Shaping a nanobody against the ribonuclease P protein

An arginine on a surface loop of the ribonuclease P protein component from Clostridia offers a binder both a positive charge and hydrogen bond donors. Here a nanobody meets that site and is changed one mutation at a time. Every structure is a prediction, and each verdict on binding comes from scoring the modelled interface, with nothing measured.

The target: MTYNLYCIDLLQEVWGESEIIESLKKDSEFRRVYEEGRSTASSYLVLFWLKKGSDNNRFGFTVSKKVGTAVTRNKIKRRLKEIVRRWLSHLLKPGYDMVIIARPWVKSLNFYEIKQDLKKLFQEADLFTDRS

The starting nanobody: QVQLVESGGGLVQPGGSLRLSCAASGFTLSKYFMSWVRQAPGEGFEWVSSIFINGNTNDGDSAKGRFTTSRDDAKNTLYLQMSNLQPEDTGVYYCATDGFLPGDDEGDSWGQGTQVTVSS

In silico complex, binder last:
């Protein structure tokens, strides 16, 4: 069995799609981002971000109870995590604590629409690297 | 015990102004991401404007340039100053804690709403 560099990279990319999102854990960490950080919003999502002293990015995800049942809210949360996970390698500036809040109207969006809306907020926040 | 009470609605002519108030009791309003939301007859809810915990505001497309959201922490009250009102602004206006936030012992809350009618 013979692999070249591009085949190895492709295999790693396929299996590497499950990169792990580092999470905010304490209520105080969420509140610090809300109080000291910056924010932007759309009709569907809210994004908070705070530059910190370490290089790792961490994320909090919250879904409005008015979206629906726990099953529906977990589905939305999984979609947001999937979108962010795709950005973790080299697309995001390092060193931020971020919180993403899904508003009730997000339930009307499909995955692509959620991705485009979240991308717009990250662009407004200047969280993408200059070159990818 | 947690309560949001909107007031200040009424009948106004096109081009007119209104100031809506939302008095909160049972929780500290400034600890929450707060929003104004409206519903026209027979329509779904539409986001109007929000105020963030740090006091910054963000407006929906329908509100930009015409409406101003503010907060008086001492009175535990949220305001919506509306100007240049048009018939399409007619509806019931609600203030709300917008979504679930960590440390939210008060939960999601909406007021009963206040009617705004813009009619010639």

Numbering runs sequentially along each chain, without an antibody scheme. The arginine is the target's Arg103, initially held by the nanobody's Ser35, Ser50 and Asp98. Nearby, the nanobody's framework residues Val37, Phe45 and Trp47 gather around the target's Trp105. Each step mutates the working design, the best one so far, and is compared with it.

Q: Asn54, in the nanobody's CDR2 loop, hydrogen bonds to the backbone of the target's Gly37. What comes of changing asparagine 54 to histidine?

A: Predicted affinity is about the same, and Asn54 stays. The histidine loses the bond and only grazes the target from Tyr34 to Gly37. Either that bond is worth little in this arrangement, or the light contacts make up for it.

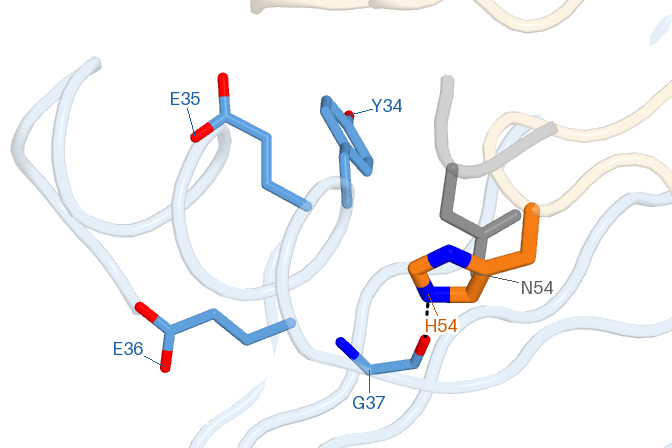
Asparagine 54 to histidine beside target Tyr34 to Gly37, with the old side chain gray, the new one orange and the target's residues blue. Here and below, any dashes link polar atoms that lie close in one sampled model; the text goes by what most predictions agree on, which may be fewer bonds.

Q: Phe52, also in CDR2, rests against the target's Ser39 and Thr40. How does phenylalanine 52 to tyrosine fare?

A: It is predicted to bind far better and becomes the working design. The nanobody repositions, with Tyr52 against the target's hydrophobic strand residues Val46 and Phe48. Its Phe33 moves from Val46 to the target's Tyr34, while Asn54 gains a bond to the Tyr34 backbone and contact with Glu35. Some contacts go, including Phe45's backbone bond to Trp105. The added hydroxyl has no evident bonding partner, so the gain probably reflects the new seating as a whole.

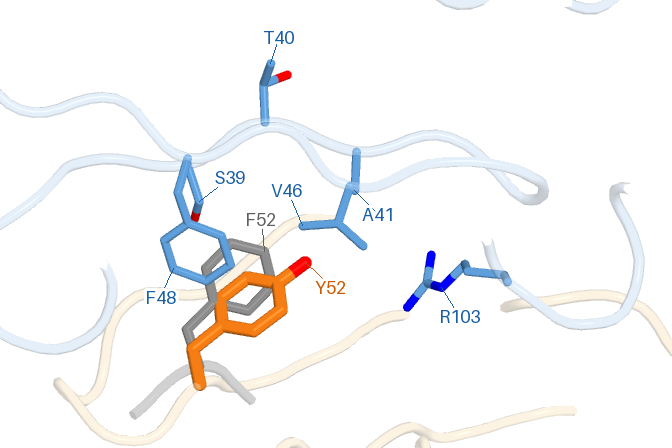
Phenylalanine 52 to tyrosine, with target Ser39, Thr40, Val46 and Phe48.

Q: In CDR3, Phe100 now lies against the target's Ser64, Ile101, Arg103 and Pro104. What about phenylalanine 100 to leucine?

A: The prediction hardly moves, so Phe100 remains. Leucine keeps only Ser64 and Ile101, and the nanobody's Asp108 loses a salt bridge to the target's Lys66. A smaller hydrophobic side chain apparently suffices here.

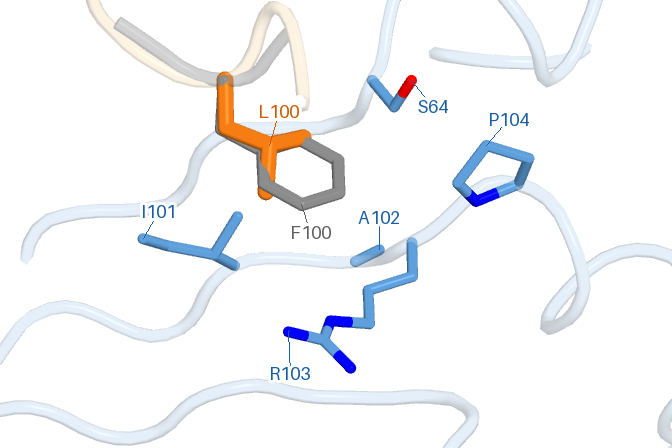
Phenylalanine 100 to leucine, with target Ser64, Ile101, Arg103 and Pro104.

Q: The next CDR3 residue, Leu101, touches the target's Tyr34. What does leucine 101 to valine do?

A: Predicted binding holds level, and the mutation is left behind. The shorter valine finds no lasting contact, but the neighbouring Pro102 takes over at Tyr34, which may offset the loss.

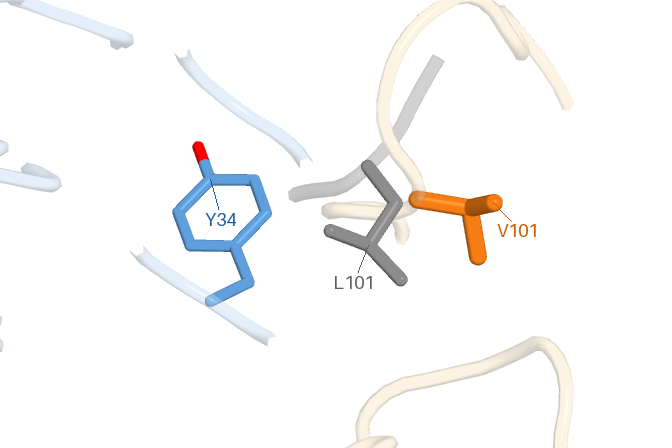
Leucine 101 to valine, with target Tyr34.

Q: The nanobody's Tyr52 sits against the target's Val46 and Phe48. What happens with tyrosine 52 to leucine?

A: Predicted affinity falls sharply, and Tyr52 stays. Leucine reaches only the target's Ser39, and the nanobody moves. Phe33 returns from Tyr34 to Val46, and Asn54 lets go of Tyr34 and Glu35. Leucine is probably too short to hold the seating that tyrosine supports.

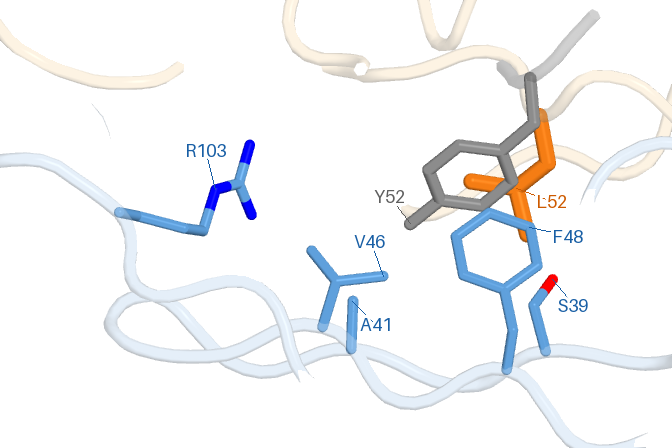
Tyrosine 52 to leucine, with target Ser39, Val46 and Phe48.

Q: At the same position, facing Val46 and Phe48, how does tyrosine 52 to methionine compare?

A: This design is predicted to bind worse and is dropped. Methionine, though longer than leucine, also touches only Ser39, and Phe33 and Asn54 lose the same contacts. Since phenylalanine trails tyrosine too, neither greasiness nor a ring alone seems enough. The full shape of tyrosine, hydroxyl included, appears to matter.

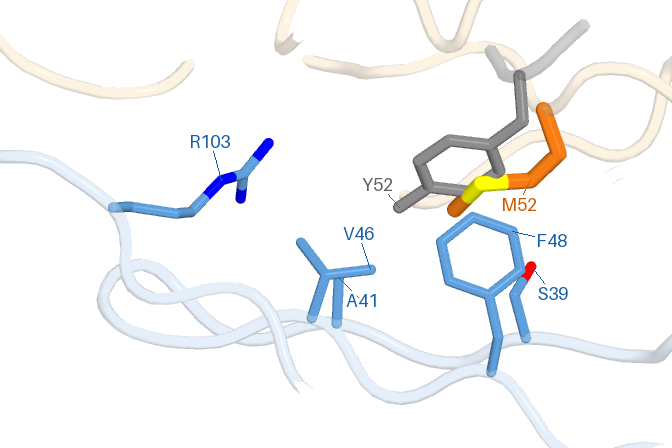
Tyrosine 52 to methionine, with target Ser39, Val46 and Phe48.

Q: Asp105 in the nanobody's CDR3 forms a salt bridge with the target's Lys65. What is the effect of aspartate 105 to asparagine?

A: There is no clear change in predicted affinity, and Asp105 is retained. The neutral amide merely brushes Lys65. The bridge may add little, as is common where water competes for surface charges.

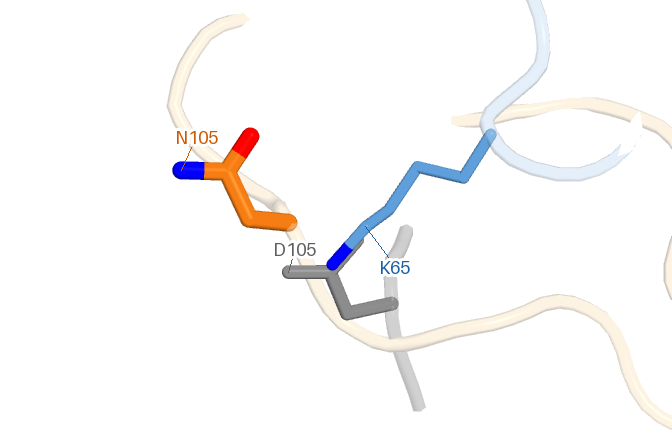
Aspartate 105 to asparagine beside target Lys65, with the old binder laid onto the new pose.

Q: Asn58 in CDR2 hydrogen bonds to the backbone and side chain of the target's Ser39, and contacts Thr40 and Ala41. What follows from asparagine 58 to tyrosine?

A: The mutation is predicted to weaken binding greatly and is discarded. Tyrosine keeps only the bond to the Ser39 backbone. The nanobody shifts, pulling Phe33 and Asn54 off the target's Tyr34. A bulky ring probably cannot lie as close to this strand as a small amide does.

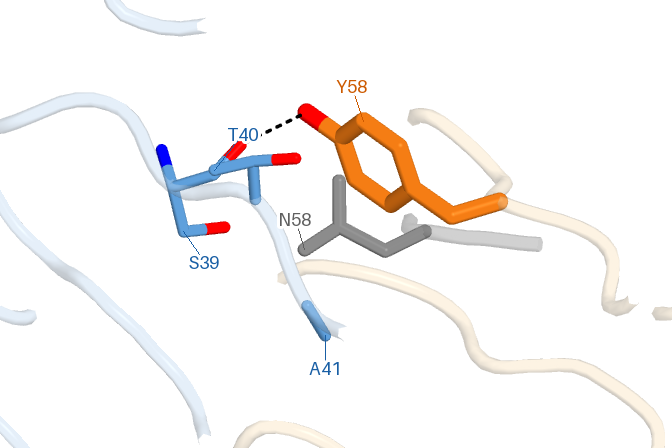
Asparagine 58 to tyrosine, with target Ser39, Thr40 and Ala41.

Q: Asn56, in the same loop, makes only glancing contact with the target's Gly37. How does asparagine 56 to glutamine turn out?

A: Predicted affinity increases, and Gln56 joins the working design. It hydrogen bonds to the backbones of Gly37 and Ser39 and to the Ser39 side chain, and lies along Arg38. Asn58 gives up its own bond to the Ser39 backbone. One extra methylene seems to bring the amide within reach of these polar groups.

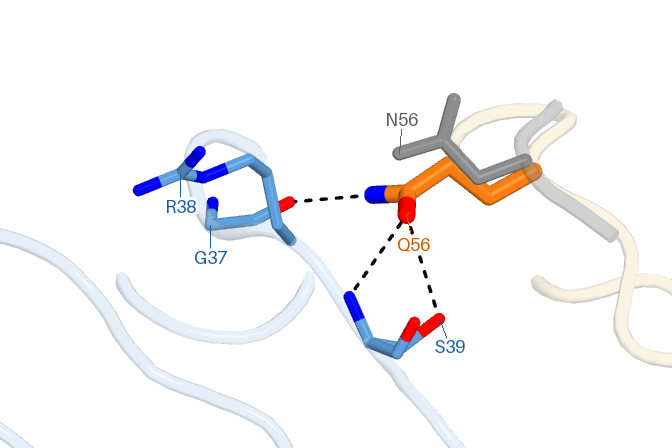
Asparagine 56 to glutamine, with target Gly37, Arg38 and Ser39.

Q: Phe33 in CDR1 nestles against the target's Tyr34, Phe48 and Ile101. What does phenylalanine 33 to tyrosine bring?

A: It comes out far behind in the prediction, so Phe33 stays. The nanobody is displaced, and the new ring touches Val46 and Phe48 instead. Tyr52 loses Val46, and Asn54 loses Tyr34 and Glu35. This hydrophobic spot likely has no room or partner for a hydroxyl, even though the same substitution helps at position 52.

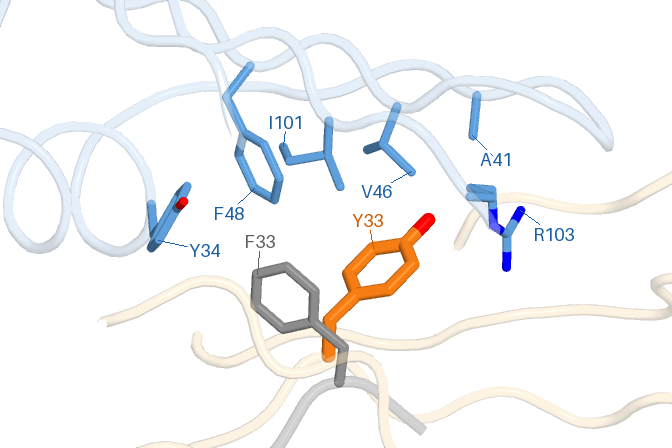
Phenylalanine 33 to tyrosine, with target Tyr34, Val46, Phe48 and Ile101.

Q: The nanobody's Gln56 bonds to the target's Gly37 and Ser39 and rests along Arg38. What about glutamine 56 to leucine?

A: Predicted affinity decreases steeply, and glutamine is kept. Leucine's side chain cannot hydrogen bond and just skims Gly37. Taken with the shorter asparagine, this suggests that the position needs both reach and a polar tip.

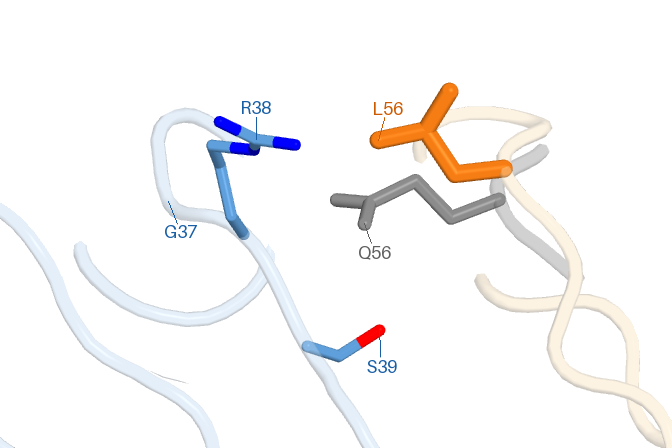
Glutamine 56 to leucine, with target Gly37, Arg38 and Ser39.

Q: The nanobody's Asn58 still bonds to the target's Ser39 and touches Thr40 and Ala41. How does asparagine 58 to leucine do?

A: The result is predicted to bind much worse, and Asn58 remains. Leucine leans on Ser39 and Thr40 without the bond, and the nanobody settles differently. Phe33 leaves Tyr34 and Ile101, and Ser50 loses its bond to the target's Arg103. Leucine is near asparagine in size, so alongside the tyrosine result this points to a need for a side chain both compact and polar.

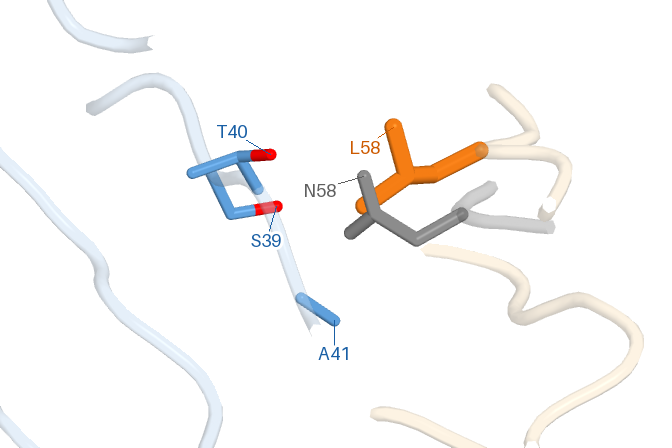
Asparagine 58 to leucine, with target Ser39, Thr40 and Ala41.

Q: Asp98 in CDR3 began with a salt bridge to the target's Arg103, but has no stable contact in the working design. What comes of aspartate 98 to glutamate?

A: It is predicted to strengthen binding, and Glu98 is carried forward. The salt bridge to Arg103 returns, presumably because the longer acid spans the gap. Phe100 also trades Ser64 for contact and a backbone bond with the target's Tyr34, and Phe45 gains contact with Trp105, which may contribute.

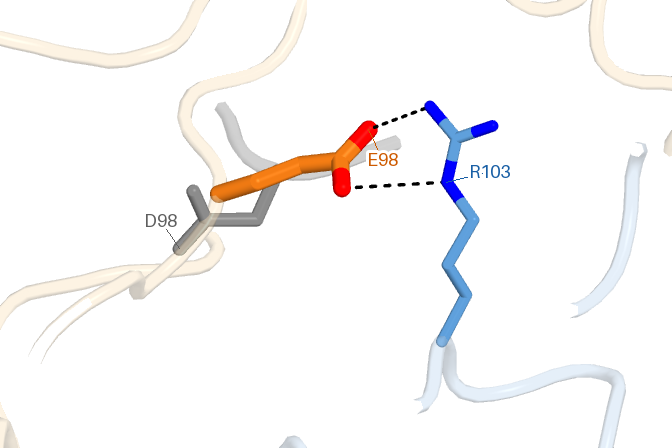
Aspartate 98 to glutamate, with target Arg103.

Q: The nanobody's Asn54 now bonds to the backbones of the target's Tyr34 and Gly37 and touches Glu35. How does asparagine 54 to histidine fare in this setting?

A: Predicted affinity falls, so Asn54 stays. Histidine retains only the Glu35 contact, and the adjacent Ile53 loses Tyr34. The same mutation was neutral in the starting design, probably because asparagine had less to lose there.

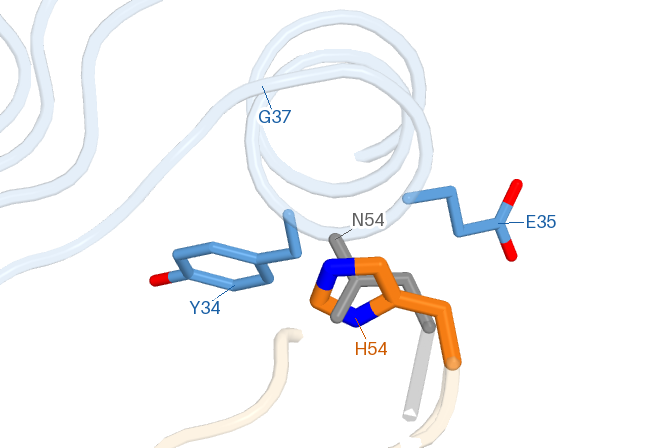
Asparagine 54 to histidine, with target Tyr34, Glu35 and Gly37.

Q: Asp104 in CDR3 lightly brushes the target's Lys65. What does aspartate 104 to glutamate do?

A: The designs come out about even in the prediction, and Asp104 is kept. The glutamate ends up near the target's Asp27, a like charge, and Phe45 loses contact with Trp105. Extra length finds no partner here, though the contacts do not explain the lack of a penalty.

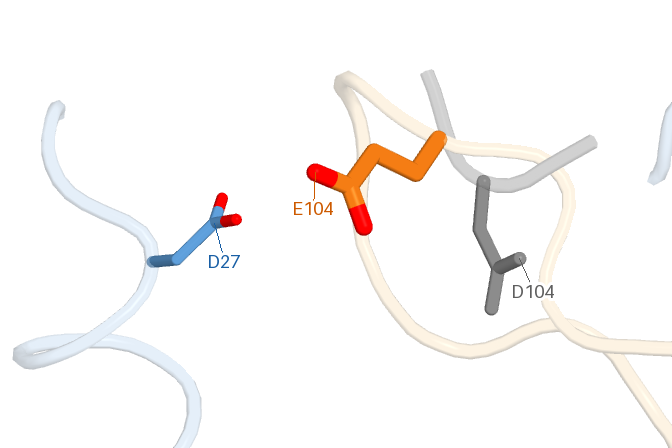
Aspartate 104 to glutamate, with target Asp27.

Q: The nanobody's Gly103, in CDR3, has no persistent contact with the target. What happens with glycine 103 to serine?

A: Predicted affinity is essentially unchanged, and glycine stays. Serine bonds to the target's Asp27 through its backbone and side chain, and Pro102 gains contact with Asp27 and Thr62. These additions may only repay the cost of shedding water or restraining the loop.

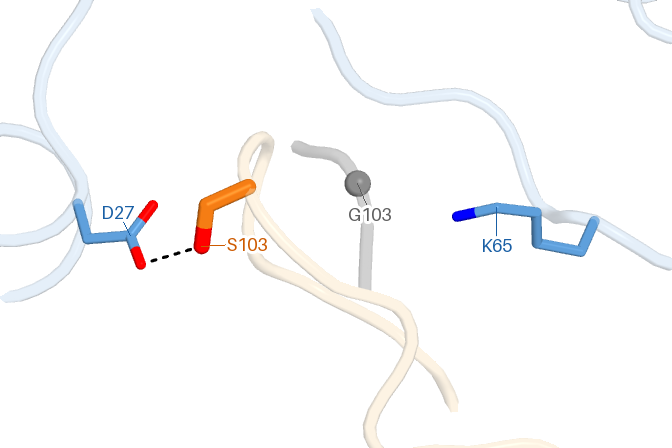
Glycine 103 to serine, with target Asp27 and Lys65.

The best design overall carries phenylalanine 52 to tyrosine, asparagine 56 to glutamine and aspartate 98 to glutamate. It is predicted to bind far better than the start, with a confidently modelled interface.

Its sequence: QVQLVESGGGLVQPGGSLRLSCAASGFTLSKYFMSWVRQAPGEGFEWVSSIYINGQTNDGDSAKGRFTTSRDDAKNTLYLQMSNLQPEDTGVYYCATEGFLPGDDEGDSWGQGTQVTVSS

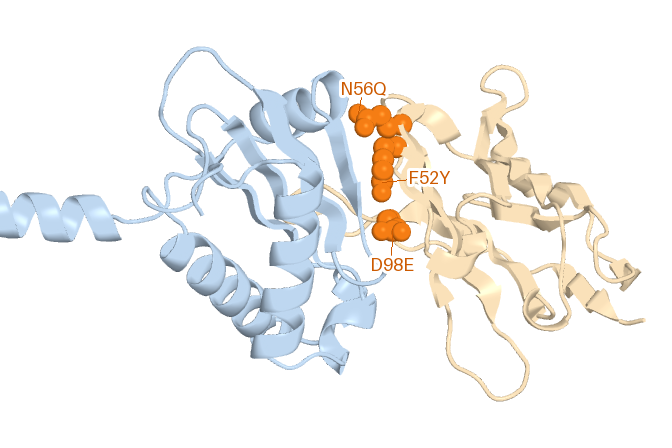
The whole final complex, with the target pale blue, the binder pale orange and the side chains that differ from the start as orange spheres.

For this target, the predictions favor a particular pair of rings on the hydrophobic face: the binder's Tyr52 against Val46 and Phe48, and its Phe33 against Tyr34, Phe48 and Ile101. Along the target's stretch from Tyr34 to Ala41, they favor amides of matched length, with asparagine at binder positions 54 and 58 and glutamine at 56. The target's Arg103 is best met by glutamate at 98. The binder's Ser35 and Ser50 also bond to that arginine, and its framework cradles Trp105, though no step tests those residues.

The changes tried at binder positions 100, 101 and 103 to 105 make little predicted difference. What the predictions disfavor is leucine or methionine at 52, a hydroxyl on the ring at 33, and bulky or greasy replacements for the amides that hold the target's backbone and Ser39.